# Reshaping an antibody against XtrA

A histidine flanked by leucine and isoleucine sits in a loop near the N terminus of XtrA, a protein of the phage-like element PBSX in Bacillus subtilis. This loop, the following helix and nearby strands form the site explored here with an antibody Fv.

Target sequence: MIHPKKLLHIDSVTLKSQLEDGKIRVIIVDGIKQEAWITEAPEHGKTLVETRKGDLARVEFEIGYKLN

Starting antibody: VH: EVQLLESGGGLVQPGGSLRLSCAASGFTFSSYFMSWVRQAPGKGLEWVSSISGSGGYTYYADSVKGRFTISRDNSKNTLYLQMNSLRAEDTAVYYCARSTDKIEFALGGFDVWGQGTTVTVSS VL: QAVLTQPASLSASPGASASLTCTLRSGINVGEYAIYWYQQKPGSPPQYLLRYYSDSLKQQGSGVPSRFSGSKDASANAGILLISGLQSEDEADYYCMITLNFSDVFGGGTKLTVL

Predicted complex (target, then binder):
């Protein structure tokens, strides 16, 4: 089950440790709250970062399949 | 050869200001996080501040927030530290340091160090 | 409680090994952090030795001899710098460092004496 995870620190080696073979990840760095988040991108689709009044609100996924 | 050379240290009274510079050569300056690390006489190392290659991300130790400003001029290959409202506790050798990695938003270790410049805050 | 704790001093004989510890505060798990190590000789700036996160994610500093190596002791919640085949020029101060939150934090340093 893929959930956005909050990163407790932003260090180059620690970020590299979050990488797994064969996965694309999206990292969101929030300079306002001094936070970072990581999520796995879907195999097919879009990863959407929603902000509200300039603050990070949520991460959404659009996943579609061709029918022909 | 990669080189970092600090300057701008000196004697200053409490409440005063100084601006430190670090001239960089031998590498693509704009690609690296640059940092200031200080060492008080007879004491250990203390991280002060870091700035990303583009200048878009800056980080400060709690002890200097609001008083110190890190900046860089990539056209001059120069790192700066503006130090305001100086206190006796800021007395130290200040080192310029280059990051171990080229990740724009992430802190890291320091693989190249300058020789340091001495700041003394005394009445 | 300090974030990183290092013993103030350590002595070892030439040719022996020295194991320098860097213990993380309770509640900060060593398995989650890269441990950076630096050497500083009197009158000189620090020099980068190595970093250790895991055997697959480690880095030796440029020109640093292989007799310097890093590891972790999970049961002690500590990073370890091992110096084998000690030489007189290894006499120095040694600092560990981690990135915690959005800050770099050094240990207090260990003075290694080679007698």

All structures and outcomes are computed predictions about the interface, not measurements. Each variant is built on and compared with the template, the best design so far. Numbering runs sequentially along each chain and follows no antibody scheme.

## Heavy-chain Y57N with light-chain N101G

Under Y57N/N101G, predicted affinity for the target goes up. The starting antibody cannot be placed reliably, whereas light-chain G101 in CDR-L3 now forms backbone-to-backbone hydrogen bonds with target L8 and I10. Lacking a side chain, glycine may let the backbones approach. Heavy-chain N57 in CDR-H2 makes no lasting contact, but neither replacement is tested alone. Both enter the template.

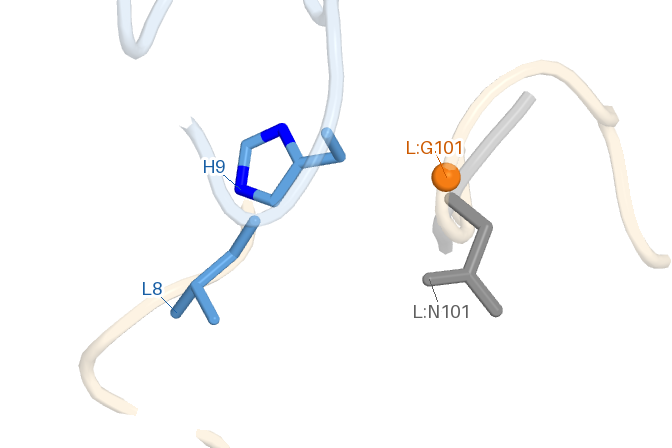
Light-chain N101G beside target L8 and H9, with the old side chain gray, the new residue orange and target residues blue. These views use one predicted model apiece and draw its polar contacts as dashes; a bond that most other predictions lack is treated as absent in the text.

## Light-chain E32Q

The E32Q variant looks, in the model, like neither a better nor a worse binder than the template. Either CDR-L1 residue rests against target L8 and makes a backbone hydrogen bond to H9, suggesting that charge matters little here. The template is unchanged.

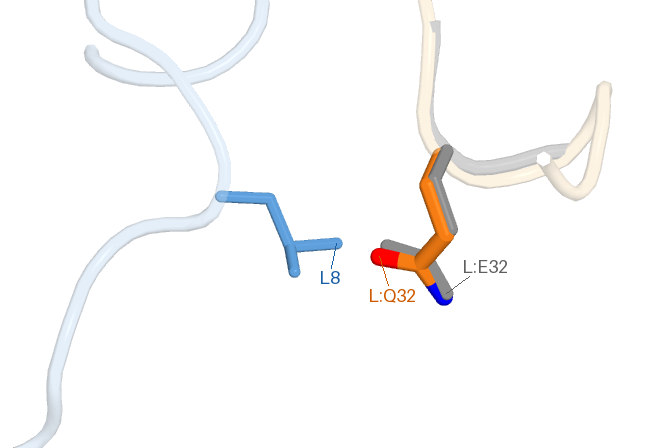
Light-chain E32Q beside target L8.

## Heavy-chain D101N

The D101N variant's predicted affinity probably rises above the template's. This CDR-H3 residue loses its hydrogen bond to target S12 but still touches it. Light-chain Y53 gains target T14 and S17, while light-chain L57 leaves target E20. Removing a charge that is costly to shield from water may outweigh the lost bond. D101N is kept.

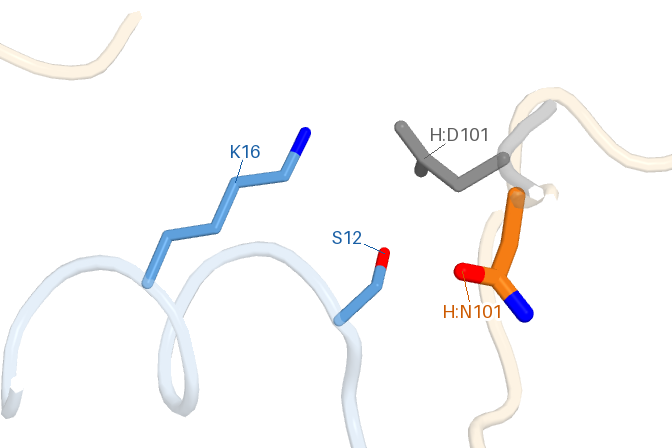
Heavy-chain D101N with target S12 and K16.

## Heavy-chain A106S

Carrying A106S, the antibody is predicted to interact more weakly with the target than the template does. Both CDR-H3 residues touch target S12, but heavy-chain I103 loses that contact, and light-chain packing on target L8 and T14 is reduced. The added hydroxyl may unsettle a snug fit. Alanine stays.

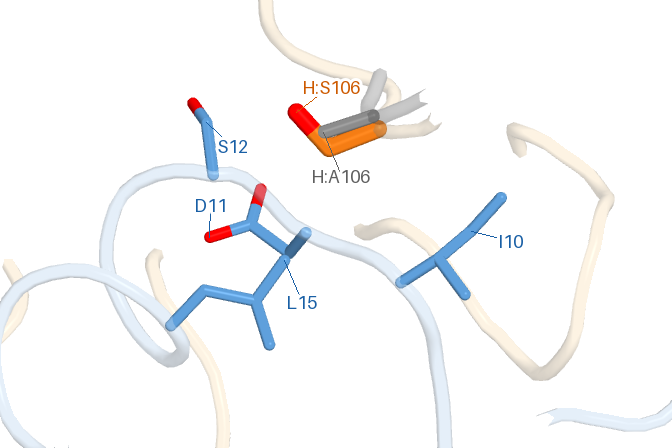
Heavy-chain A106S with target I10, D11, S12 and L15.

## Light-chain A34K

Assuming the antibody acquires A34K, the complex is expected to be far less stable. Alanine in CDR-L1 sits against target V13, whereas the lysine variant has no reliable placement. A long, charged side chain plausibly cannot fit beside this hydrophobic helix residue. The replacement is dropped.

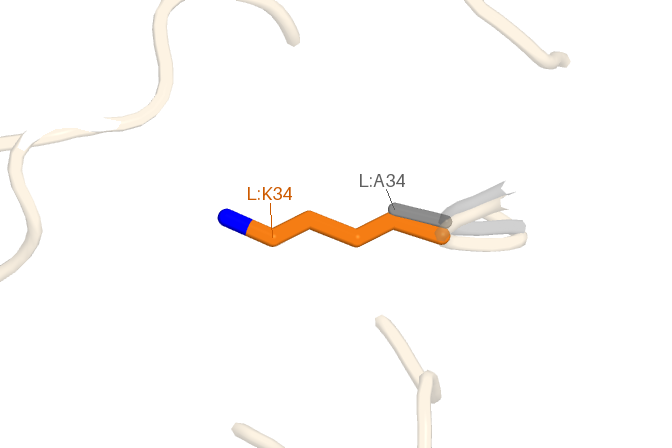
Light-chain A34K, with the old binder laid onto the new pose and no target residue close enough to draw.

## Light-chain I28F/E32Q/Y33F

From what the model says, I28F/E32Q/Y33F likely enhances binding slightly. Within CDR-L1, position 28 makes no consistent contact before or after, and Q32 keeps the glutamate's contacts. F33 reaches target L8 as well as H9, which tyrosine already touches. A less polar ring may suit the leucine, though its contribution is not isolated. All three replacements are kept.

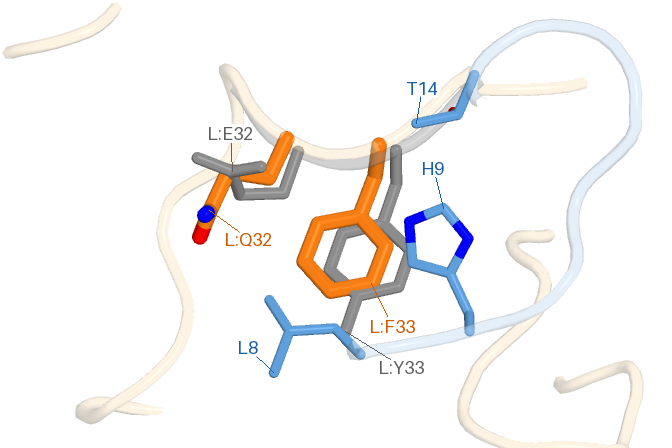
Light-chain E32Q/Y33F with target L8, H9 and T14.

## Heavy-chain F105I

Under F105I, computed affinity goes down. Phenylalanine in CDR-H3 spans target L15 on the helix and I27 and V29 on a strand. Isoleucine misses L15, apparently lacking the reach to cover this hydrophobic patch. The hydrogen bond from heavy-chain K65 to target Q34 also disappears. Phenylalanine stays.

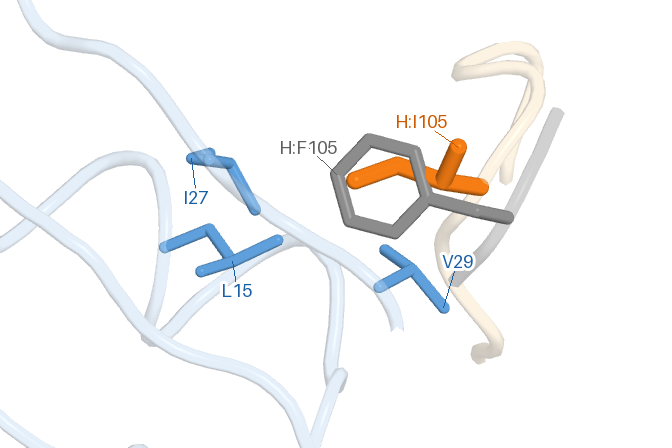
Heavy-chain F105I with target L15, I27 and V29.

## Heavy-chain N101S with light-chain Y53L/D55E

The N101S/Y53L/D55E variant looks like a better binder than the template in the prediction. Heavy-chain S101 only grazes target S12, while heavy-chain I103 gains target K16. In CDR-L2, L53 keeps tyrosine's contact with target V13 but gives up S17, and position 55 still has no steady partner. These contacts do not clearly explain the gain. The variant becomes the template.

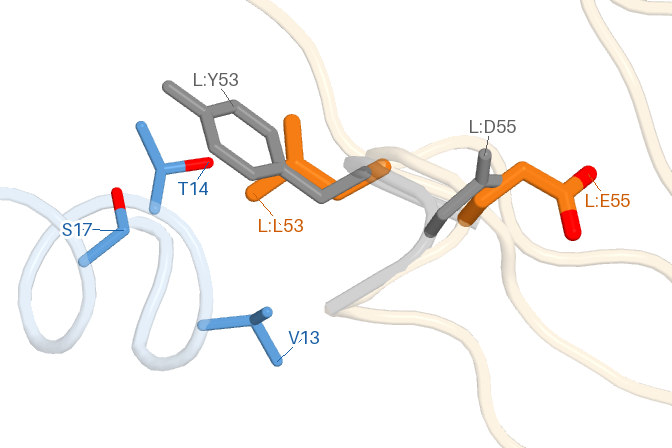
Light-chain Y53L/D55E with target V13, T14 and S17.

## Light-chain F102L

The F102L variant's modelled affinity probably sinks far below the template's. Phenylalanine in CDR-L3 lies across target I10, V29, Q34, E35 and A36. Leucine loses V29 and A36, and heavy-chain Y59 and L107 stop packing against target I10. New backbone hydrogen bonding to target Q34 apparently cannot replace the ring's broad coverage. F102L is discarded.

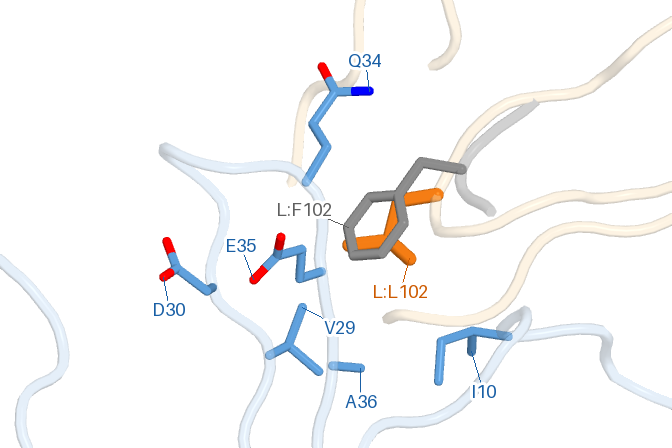
Light-chain F102L with target I10, V29, Q34, E35 and A36.

## Light-chain L53Y

Carrying L53Y, the antibody forms a predicted interaction that roughly matches the template's. The restored tyrosine trades target V13 for T14 and S17, hydrogen bonding to the latter, while some packing on target I10 is lost elsewhere. Either side chain seems acceptable along this helix. The template retains leucine.

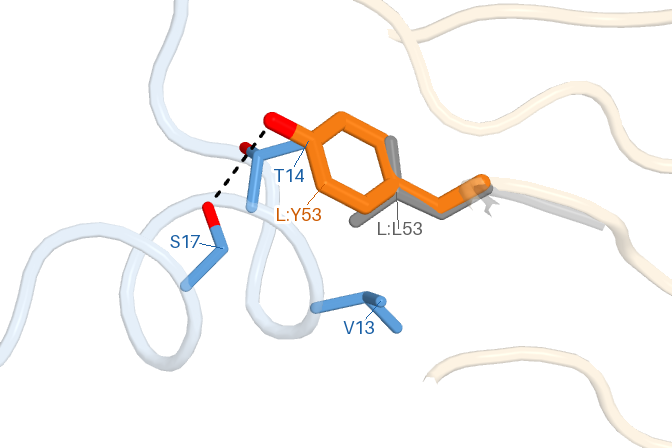
Light-chain L53Y with target V13, T14 and S17.

## Heavy-chain F105W

If the antibody acquires F105W, the complex is predicted to be less stable. Tryptophan keeps target L15, I27 and V29 and adds I10. However, heavy-chain I103 loses target K16, and light-chain F28 and F33 lose target L8. The larger ring may shift the antibody enough to cost packing elsewhere. Phenylalanine remains.

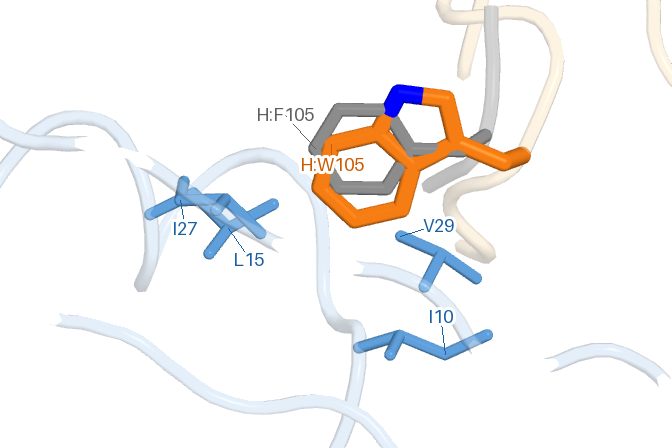
Heavy-chain F105W with target I10, L15, I27 and V29.

## Heavy-chain S101T with light-chain F33S/F102K

According to the model, S101T/F33S/F102K likely diminishes binding greatly. No dependable pose remains. The heavy-chain change is modest, at a residue that only brushes target S12, but the light chain loses the rings covering target L8 and H9 and the patch around I10 and V29. Their loss is a plausible cause, though the effects cannot be separated. None is kept.

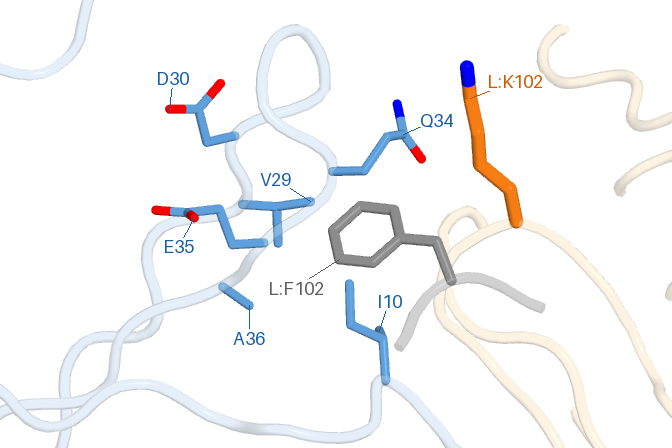
Light-chain F102K with target I10, V29, Q34, E35 and A36.

## Light-chain Q32E/T99S/G101V

Under Q32E/T99S/G101V, expected affinity drops sharply. Light-chain V101 touches target H9 and I10 but lacks glycine's backbone bonds to L8 and I10. Light-chain S99 hydrogen bonds to target D11 but loses threonine's packing on H9 and I10, and light-chain E32 leaves target L8. Since the earlier swap at position 32 is neutral alone, the CDR-L3 changes are the likelier cause. The template stands.

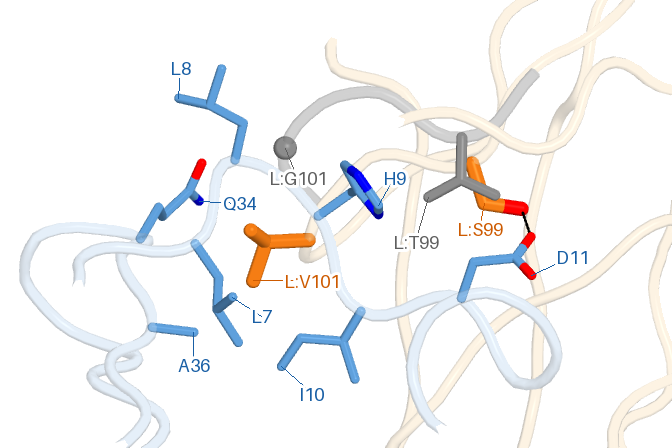
Light-chain T99S/G101V with target L8, H9, I10 and D11.

## Light-chain F28Y/F102Q

The F28Y/F102Q variant looks, by computation, like a far worse binder than the template. Light-chain Y28 loses the contact that F28 has with target L8 in this template. Light-chain Q102 hydrogen bonds to the target backbone at D30 and E35 but no longer packs against V29, E35 or A36. Polar bonds again seem a poor substitute for the ring, although F28Y may contribute. Both are dropped.

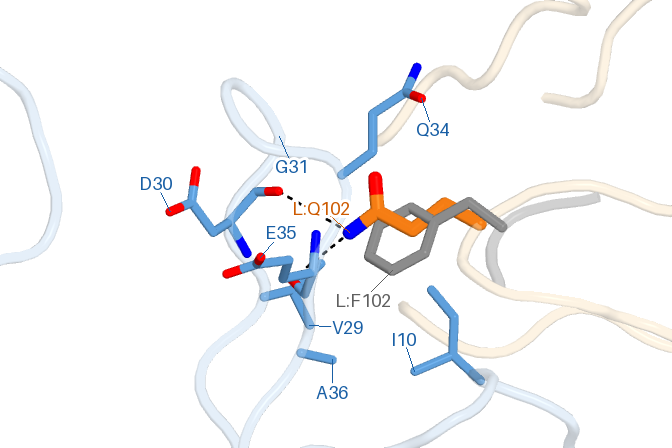
Light-chain F102Q with target I10, V29, D30, Q34, E35 and A36.

## Light-chain D104Q

The D104Q variant's predicted affinity probably edges above the template's. Neither CDR-L3 residue contacts the target consistently, and heavy-chain I103 loses target K16, so the contacts leave this slight gain unexplained. D104Q joins the template.

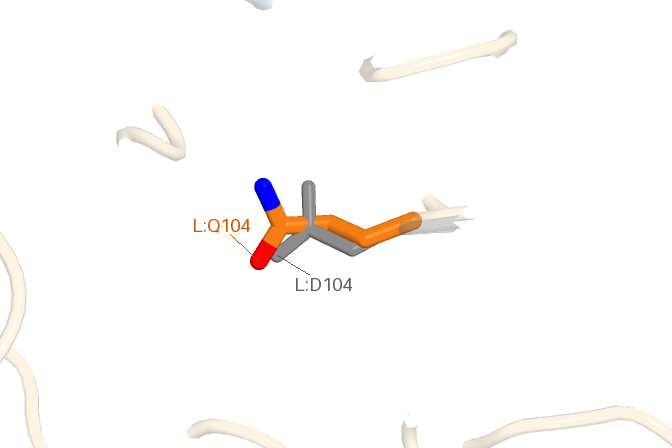
Light-chain D104Q, with no target residue close enough to draw.

## Heavy-chain L107I with light-chain R51L

Carrying L107I/R51L, the antibody forms a weaker modelled interaction than the template does. Heavy-chain I107 in CDR-H3 keeps the backbone pairing with target I10 and S12 but loses a further hydrogen bond to S12, perhaps because it branches nearer the backbone. Light-chain framework position 51 touches target V13 either way. Either replacement could be responsible, and neither is kept.

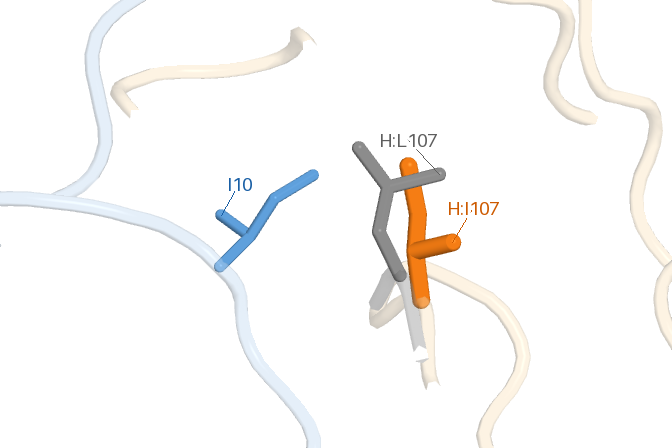
Heavy-chain L107I beside target I10.

## The resulting antibody

The best design is the D104Q variant, which carries heavy-chain Y57N/D101S and light-chain I28F/E32Q/Y33F/Y53L/D55E/N101G/D104Q relative to the start. It is predicted to bind far better than the starting antibody, with moderate confidence in its interface.

Final sequence: VH: EVQLLESGGGLVQPGGSLRLSCAASGFTFSSYFMSWVRQAPGKGLEWVSSISGSGGNTYYADSVKGRFTISRDNSKNTLYLQMNSLRAEDTAVYYCARSTSKIEFALGGFDVWGQGTTVTVSS VL: QAVLTQPASLSASPGASASLTCTLRSGFNVGQFAIYWYQQKPGSPPQYLLRYLSESLKQQGSGVPSRFSGSKDASANAGILLISGLQSEDEADYYCMITLGFSQVFGGGTKLTVL

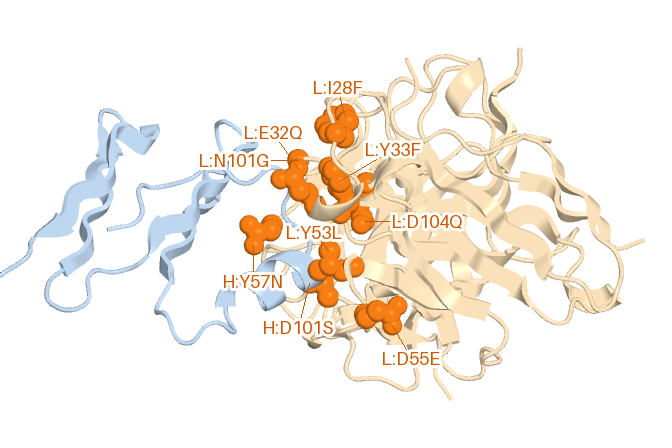
The whole final complex, with the target pale blue, the antibody pale orange and side chains that differ from the start as orange spheres.

## What XtrA wants from a binder

The predictions favor backbone pairing along target L8 to S12, supplied by light-chain G101 and heavy-chain L107. They also favor phenylalanine at light-chain 102, covering target I10 and the strands, and at heavy-chain 105, bridging target L15, I27 and V29. Small alanines suit heavy-chain 106 and light-chain 34 beside the helix, and a neutral side chain suits heavy-chain 101. Light-chain F33 and T99 add packing around target H9, while light-chain 32 and 53 tolerate the alternatives tried.

The predictions argue against lysine at light-chain 34, serine at heavy-chain 106, a smaller or larger residue at heavy-chain 105 and, less certainly, added bulk at light-chain 101. They strongly disfavor trading the ring at light-chain 102 for extra hydrogen bonds.